Scientist: The target is a J domain-containing protein from the Bacteroidota/Chlorobiota group.

Target sequence: MKDYYKILGVKRTATQEEIKKAFYQLAKIYHPDASQGNPRSKEIFYEINEAYQVLGKLETRLKYSIEYQKYLLQNQAGKLNGVSRGGRT

Starting binder: SSEDERRIEELIRELEKLGYNVKARLEAEPEGDGSVYRFSIHLREKNGPLDLKIERSALSKSEEEAKRVLFSQGVEDLELMVKMIKEDMAQ

Structure prediction before any mutation:
């Protein structure tokens, strides 16, 4: 599951204005017009847009944050549960 | 407004019954001829890893106008939290 806060370079406590600012700063750099169709810049531009579609509106941001915490828990639980094989009968 | 403040308190109590610690704070710092008001809601699961903080801000010369706007937004934010937590628990 993608970390959209990391993609935009903002903290999880970022305000909606800080998220918007971070998005527009990155969009200026990676916009297709500025990158002349560079494939890596184009992919980065798609990722920052995806991140902003989720984080730029509080409703979608809240849903994402709850789901992301569950994703982290499932990965931590999988690591802890999958390797414990002691002398249990 | 006092209605929004009562609703915030009600929603915080509901979230606490659902197993969350909730803190809401209004802070102000001088900025030019007015102040920047920050209203934050910190939602933390009592027995789990969820830890979410939301902050909204307003630049205003009037504390009353800032409160009206920020507390109204706070009600909407808290209502979304309750809704989404209840939907998650029903799955």
């Amino acid at each position: 599951m993608k970390d959209y806060y990391k993609i935009l370079g903002v903290k999880r406590t970022a305000t909606q204005e800080e998220i918007k600012k971070a998005f527009y700063q990155l969009a200026k750099i990676y916009h297709p017009d500025a990158s002349q169709g560079n494939p890596r810049s184009k992919e980065i531009f798609y990722e920052i847009n995806e991140a902003y579609q989720v984080l730029g509106k509080l409703e979608t941001r809240l849903k994402y944050s709850i789901e992301y915490q569950k994703y982290l828990l499932q990965n931590q639980a999988g690591k802890l549960n999958g390797v414990s094989r002691g002398g249990r009968t | 407004s006092s209605e929004d403040e009562r609703r915030i308190e009600e929603l915080i109590r509901e979230l606490e019954k659902l197993g969350y610690n909730v803190k809401a704070r209004l802070e102000a710092e001088p900025e030019g001829d007015g102040s920047v008001y920050r209203f934050s809601i910190h939602l933390r699961e009592k027995n789990g890893p969820l830890d979410l903080k939301i902050e909204r801000s307003a630049l205003s010369k009037s504390e009353e106008e800032a409160k009206r706007v920020l507390f109204s937004q706070g009600v909407e934010d808290l209502e979304l939290m309750v809704k989404m937590i209840k939907e998650d628990m029903a799955q």

Colleague: All structures and binding effects here are computed by a model, not measured.

Scientist: What happens with the binder substitutions L52S and K53R in the third strand, plus L80G and M81V in the second helix?

Colleague: The starting binder has no reliable placement, so their original contacts are unknown. The variant is computed to be unfavorable. It finds no convincing position either, and the starting design remains our template.

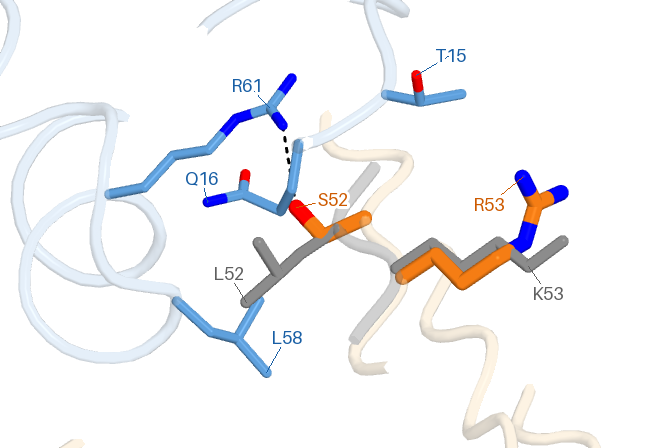
Binder L52S and K53R near target T15, Q16, L58 and R61, with the old binder overlaid on the new pose, old side chains gray, new ones orange and target residues blue. Here and below, any dashes link polar atoms that lie close in one sampled model; a bond that most other predictions lack is treated as absent in the text.

Scientist: What about E55Q in that strand, with M84L and I85F in the helix?

Colleague: Again there are no earlier contacts to compare. This set is computed to be favorable and becomes the template. The binder now docks, with Q55 against target T15, L84 against L62 and K63, and F85 against I66. The two hydrophobic side chains plausibly suit the target's nonpolar helix face, though no substitution is isolated.

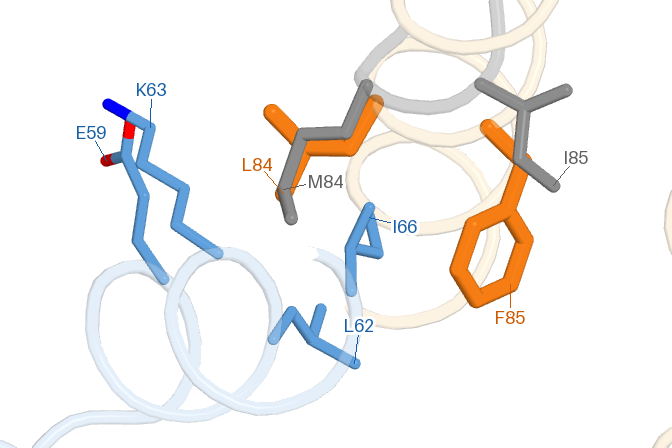
Binder M84L and I85F with target E59, L62, K63 and I66.

Scientist: And I54R with L80A?

Colleague: Binder I54 rests on target L58, while L80 touches L58, E59 and L62. The pair is computed to be strongly unfavorable, and the docking becomes uncertain. A charge beside L58 and a shortened side chain at 80 could each spoil the hydrophobic packing.

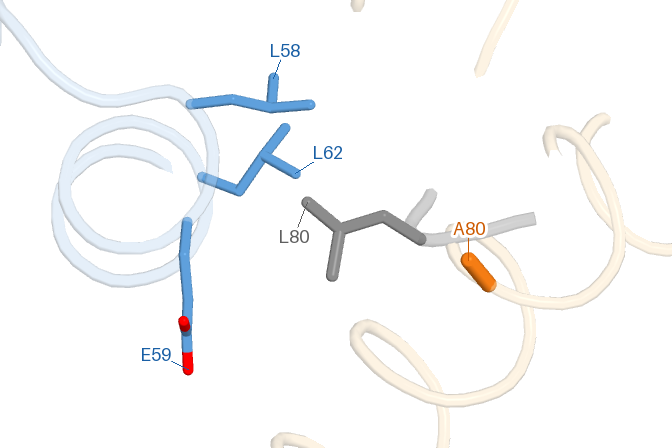
Binder L80A with target L58, E59 and L62.

Scientist: How do H42I and K53M fare?

Colleague: Binder H42, in the second strand, has no consistent target contact, and K53 lies against target T13. The computed effect is neutral, so the template stays. I42 remains off the interface and M53 still meets T13, suggesting this contact doesn't need lysine's charge.

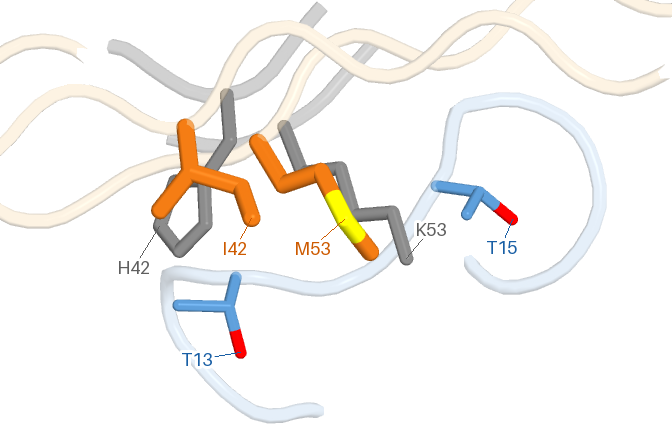
Binder K53M and H42I with target T13 and T15.

Scientist: Suppose we combine Q55E and L80F.

Colleague: Binder Q55 touches target T15, and L80 covers L58, E59 and L62. Together the changes are computed to be unfavorable, leaving no dependable placement. Restoring the negative charge at 55 may hurt, or the phenylalanine ring may fit poorly where leucine sat.

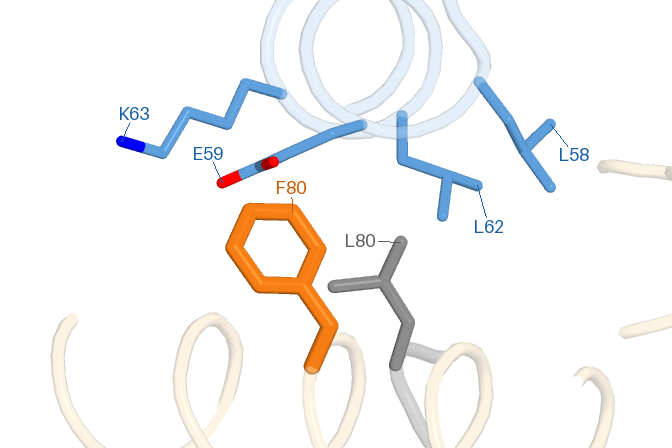
Binder L80F with target L58, E59, L62 and K63.

Scientist: What do L80N, M81L and D88L do along the helix?

Colleague: Binder L80 and M81 both contact target L62. D88 touches I66 and forms a salt bridge with K70, although it also sits near the negative E67. This variant is computed to be highly unfavorable, and its position is unresolved. It puts a polar amide on a hydrophobic patch and removes the bridging charge, either of which could matter.

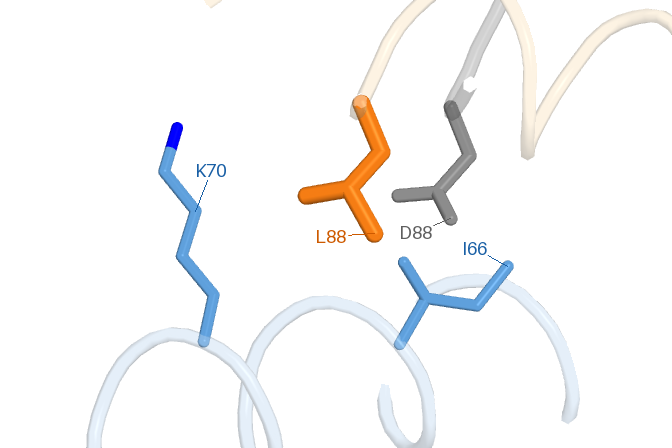
Binder D88L with target I66 and K70.

Scientist: What if everything stays hydrophobic, with L80V, L84F and F85L?

Colleague: In the template, these binder residues span the target helix: L80 around L58, L84 at L62 and K63, and F85 at I66. The reshuffle is computed to be unfavorable, with no trustworthy docking. Shape therefore seems to matter as well as hydrophobicity.

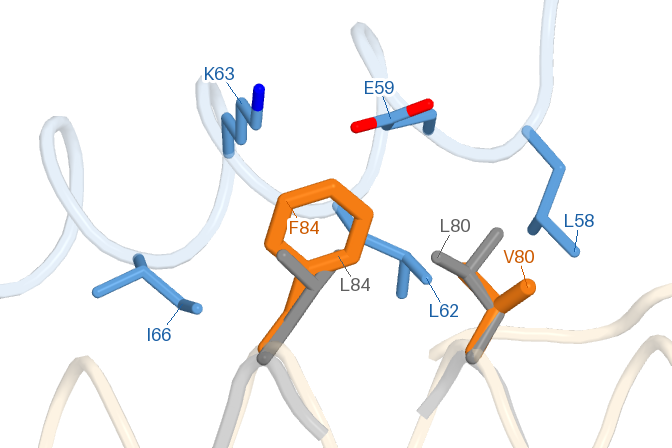
Binder L80V and L84F, overlaid on the template pose, with target L58, E59, L62, K63 and I66.

Scientist: How about E45D, L52F, I54M and L80W?

Colleague: Binder E45, in the second strand, makes no lasting contact. L52 meets target R61 and L62, while I54 and L80 share L58. The combination is computed to be very unfavorable, and the model cannot place it reliably. Bulky rings at 52 and 80 may crowd the interface.

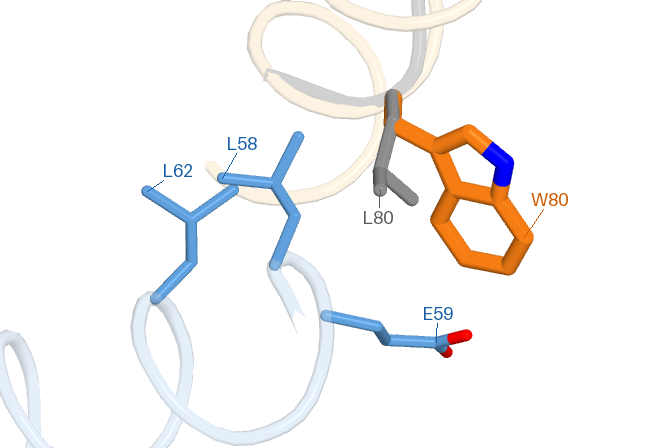
Binder L80W, overlaid on the template pose, with target L58, E59 and L62.

Scientist: And D77Y alone?

Colleague: That helix aspartate lies against target L58. Tyrosine there is computed to be unfavorable, and the binder loses its defined position. An aromatic ring might seem a natural partner for leucine, but this spot may lack room for it.

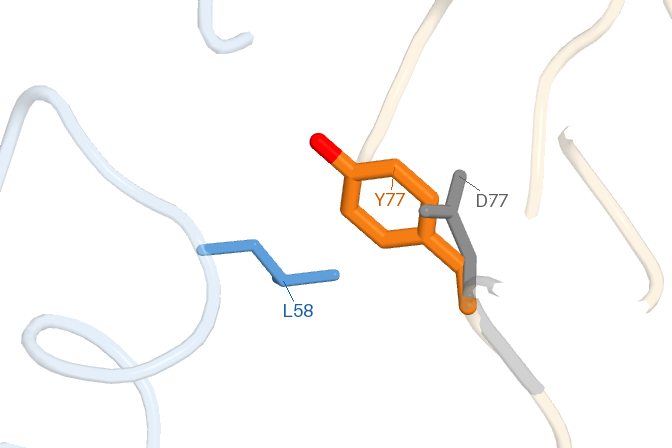
Binder D77Y, overlaid on the template pose, with target L58.

Scientist: What comes of E45D, L50K, L52N and L80Y?

Colleague: Binder E45 is off the interface, loop residue L50 touches target Q69, and L52 and L80 both reach L62. By a wide margin, the variant is computed to be unfavorable. No clear docking remains, perhaps because three contacting leucines give way to more polar side chains.

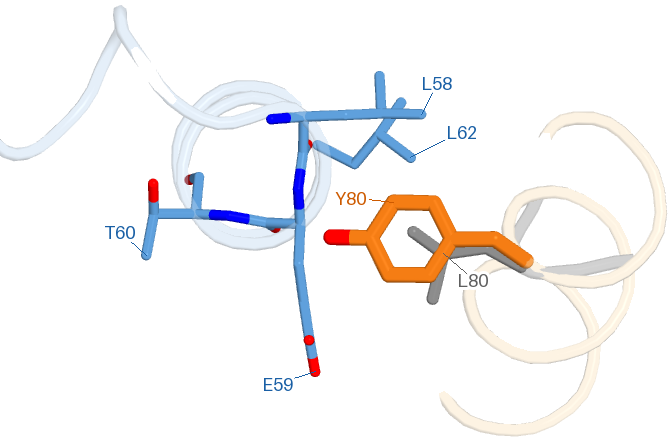
Binder L80Y, overlaid on the template pose, with target L58, E59, T60 and L62.

Scientist: What does D51N do by itself?

Colleague: Binder D51, in the third strand, only grazes target R12 and T13. The change is computed to be about neutral and isn't kept. N51 settles against T13, but binder L50 loses contact with target Q69, so the two effects may cancel.

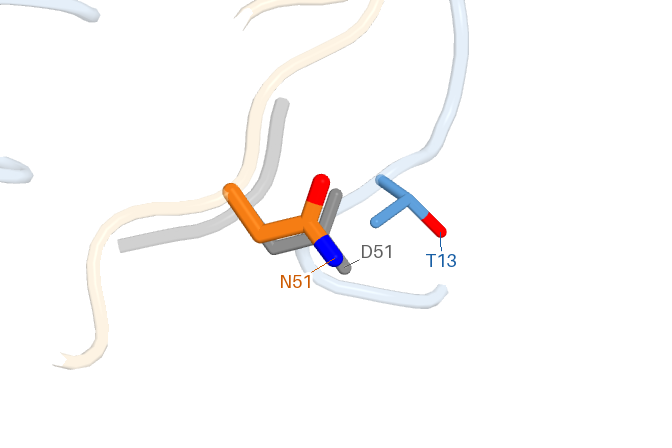
Binder D51N with target T13.

Scientist: And K53N together with M81Y?

Colleague: Binder K53 leans on target T13, and M81 on L62. This pairing is computed to be unfavorable, with an uncertain placement. Since methionine was tolerated at 53, asparagine may be too short there, or tyrosine may be too bulky at 81.

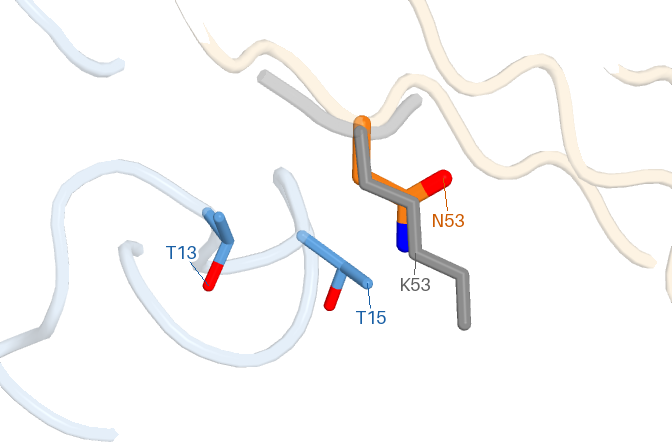
Binder K53N, overlaid on the template pose, with target T13 and T15.

Scientist: How do P49Y and M89A compare?

Colleague: Binder P49 sits in the loop against target Q69, while M89 in the helix has no regular partner. These substitutions are computed to be favorable, giving a new template. Y49 keeps the Q69 contact, L50 loses it, and A89 stays clear of the target. Tyrosine's broader surface could help, but the pair isn't separated.

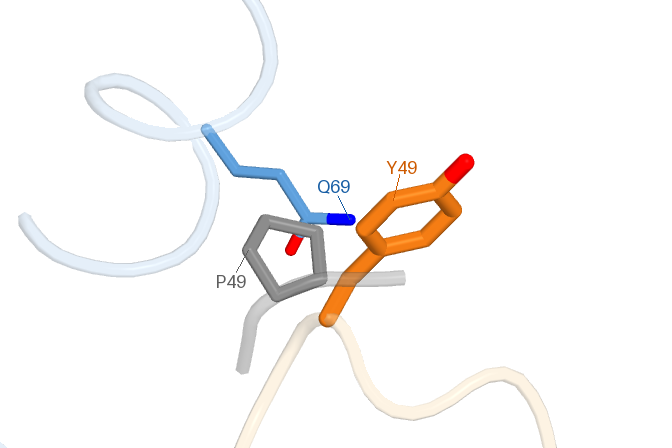
Binder P49Y with target Q69.

Scientist: What about E45Q on its own?

Colleague: In this template, binder E45 just brushes target Q69. The amide is computed to be favorable and is carried forward. Q45 still only skims Q69, but binder L50 now rests on both I66 and Q69. Removing the charge may let the neighboring loop settle against the target.

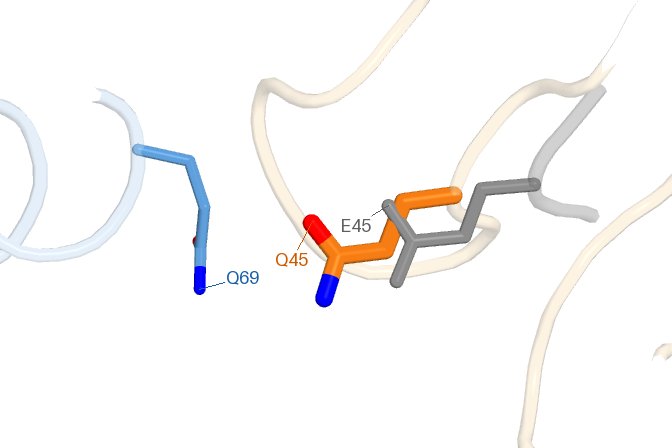
Binder E45Q with target Q69.

Scientist: Now take N47R, D51N, R56Y and K83R.

Colleague: Binder N47 in the loop, R56 in the strand and K83 in the helix lack persistent contacts, and D51 lightly touches target R12 and T13. The set is computed to be favorable and joins the template. R83 forms a salt bridge with target E59, although binder K53 loses a backbone hydrogen bond to R61. R47 and Y56 find no partner, and N51 remains peripheral. The new bridge is a plausible cause, though it isn't tested alone.

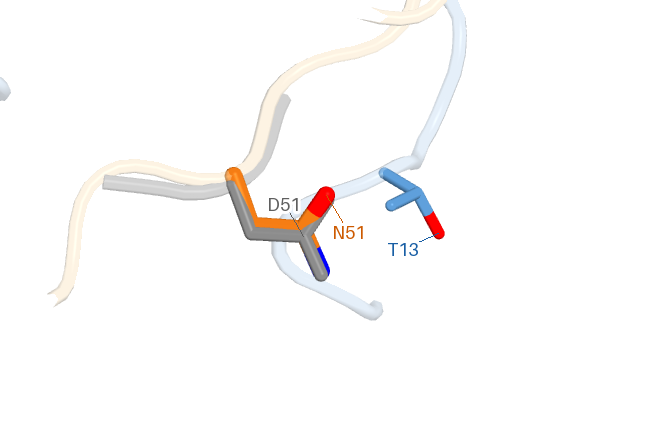
Binder D51N with target T13.

Scientist: What follows from Y56R, F71Y, F85I and D88E?

Colleague: Binder Y56 and the helix residue F71 make no stable contacts. F85 and D88 touch target I66, with D88 also bridging to K70. The result is computed to be severely unfavorable. The binder shifts: I85 and E88 move onto target L58, R56 skims I66, Q69, K70 and L73, and Q45 leaves Q69. Y71 still touches nothing on the target. The original side chains at 85 and 88 may help hold the binder in register.

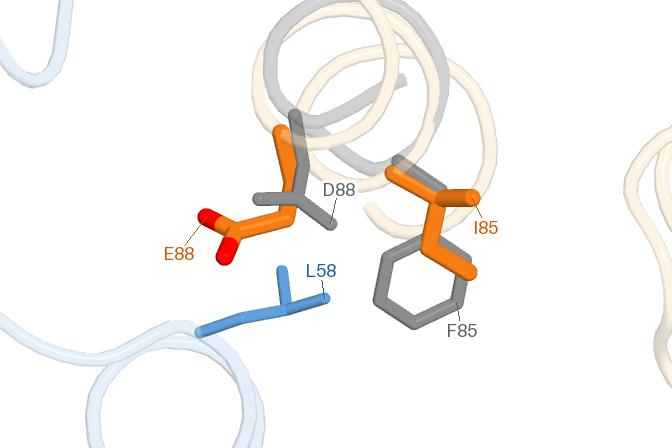
Binder D88E and F85I with target L58, the old binder overlaid on the new pose.

Scientist: And I54V with K86R?

Colleague: Binder I54 contacts target L58, while K86 in the helix has no steady partner. Both are kept, as the pair is computed to be favorable. V54 still meets L58 and R86 gains no contact, so the contacts don't explain the gain.

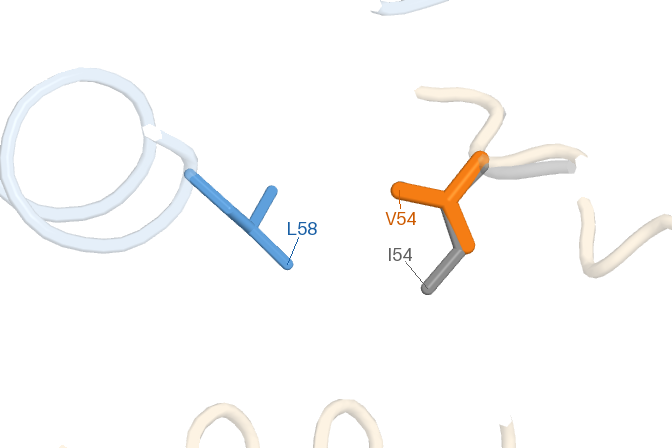
Binder I54V with target L58.

Scientist: Which design comes out best overall?

Colleague: That last variant, which is computed to be far more favorable than the start and has a confidently predicted interface.

Final binder: SSEDERRIEELIRELEKLGYNVKARLEAEPEGDGSVYRFSIHLRQKRGYLNLKVQYSALSKSEEEAKRVLFSQGVEDLELMVRLFREDAAQ

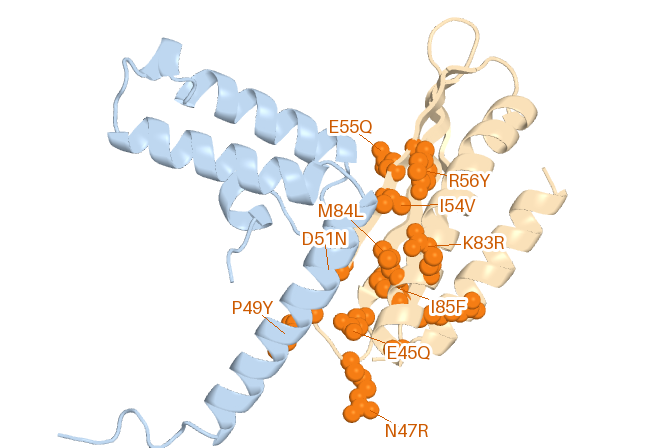
The final complex, with the target pale blue, the binder pale orange and side chains that differ from the start as orange spheres.

Scientist: So what does this target want from a binder?

Colleague: The predictions favor well-fitted hydrophobic cover over target L58, L62 and I66. Binder L52, V54, L80, M81, L84 and F85 supply it, mostly with medium-sized aliphatic side chains and with one ring at I66. Every variant replacing L80 is computed to be unfavorable, though each carries other substitutions too.

Around that core, the predictions favor complementary charges, with binder R83 facing target E59 and D88 facing K70. Along the target helix, binder L50 covers S65, I66 and Q69, neutral Q45 meets Q69, and Y49 lies across Q69, L72 and L73 while hydrogen bonding to Q76. At the target's loop, a long side chain at binder 53 meets T13 and Q55 meets T15.

The predictions argue against tyrosine in place of binder D77 and glutamate at 45. Less directly, they also discourage polar residues in the hydrophobic core, extra rings at 52, 80, 81 or 84, and changes to F85 and D88.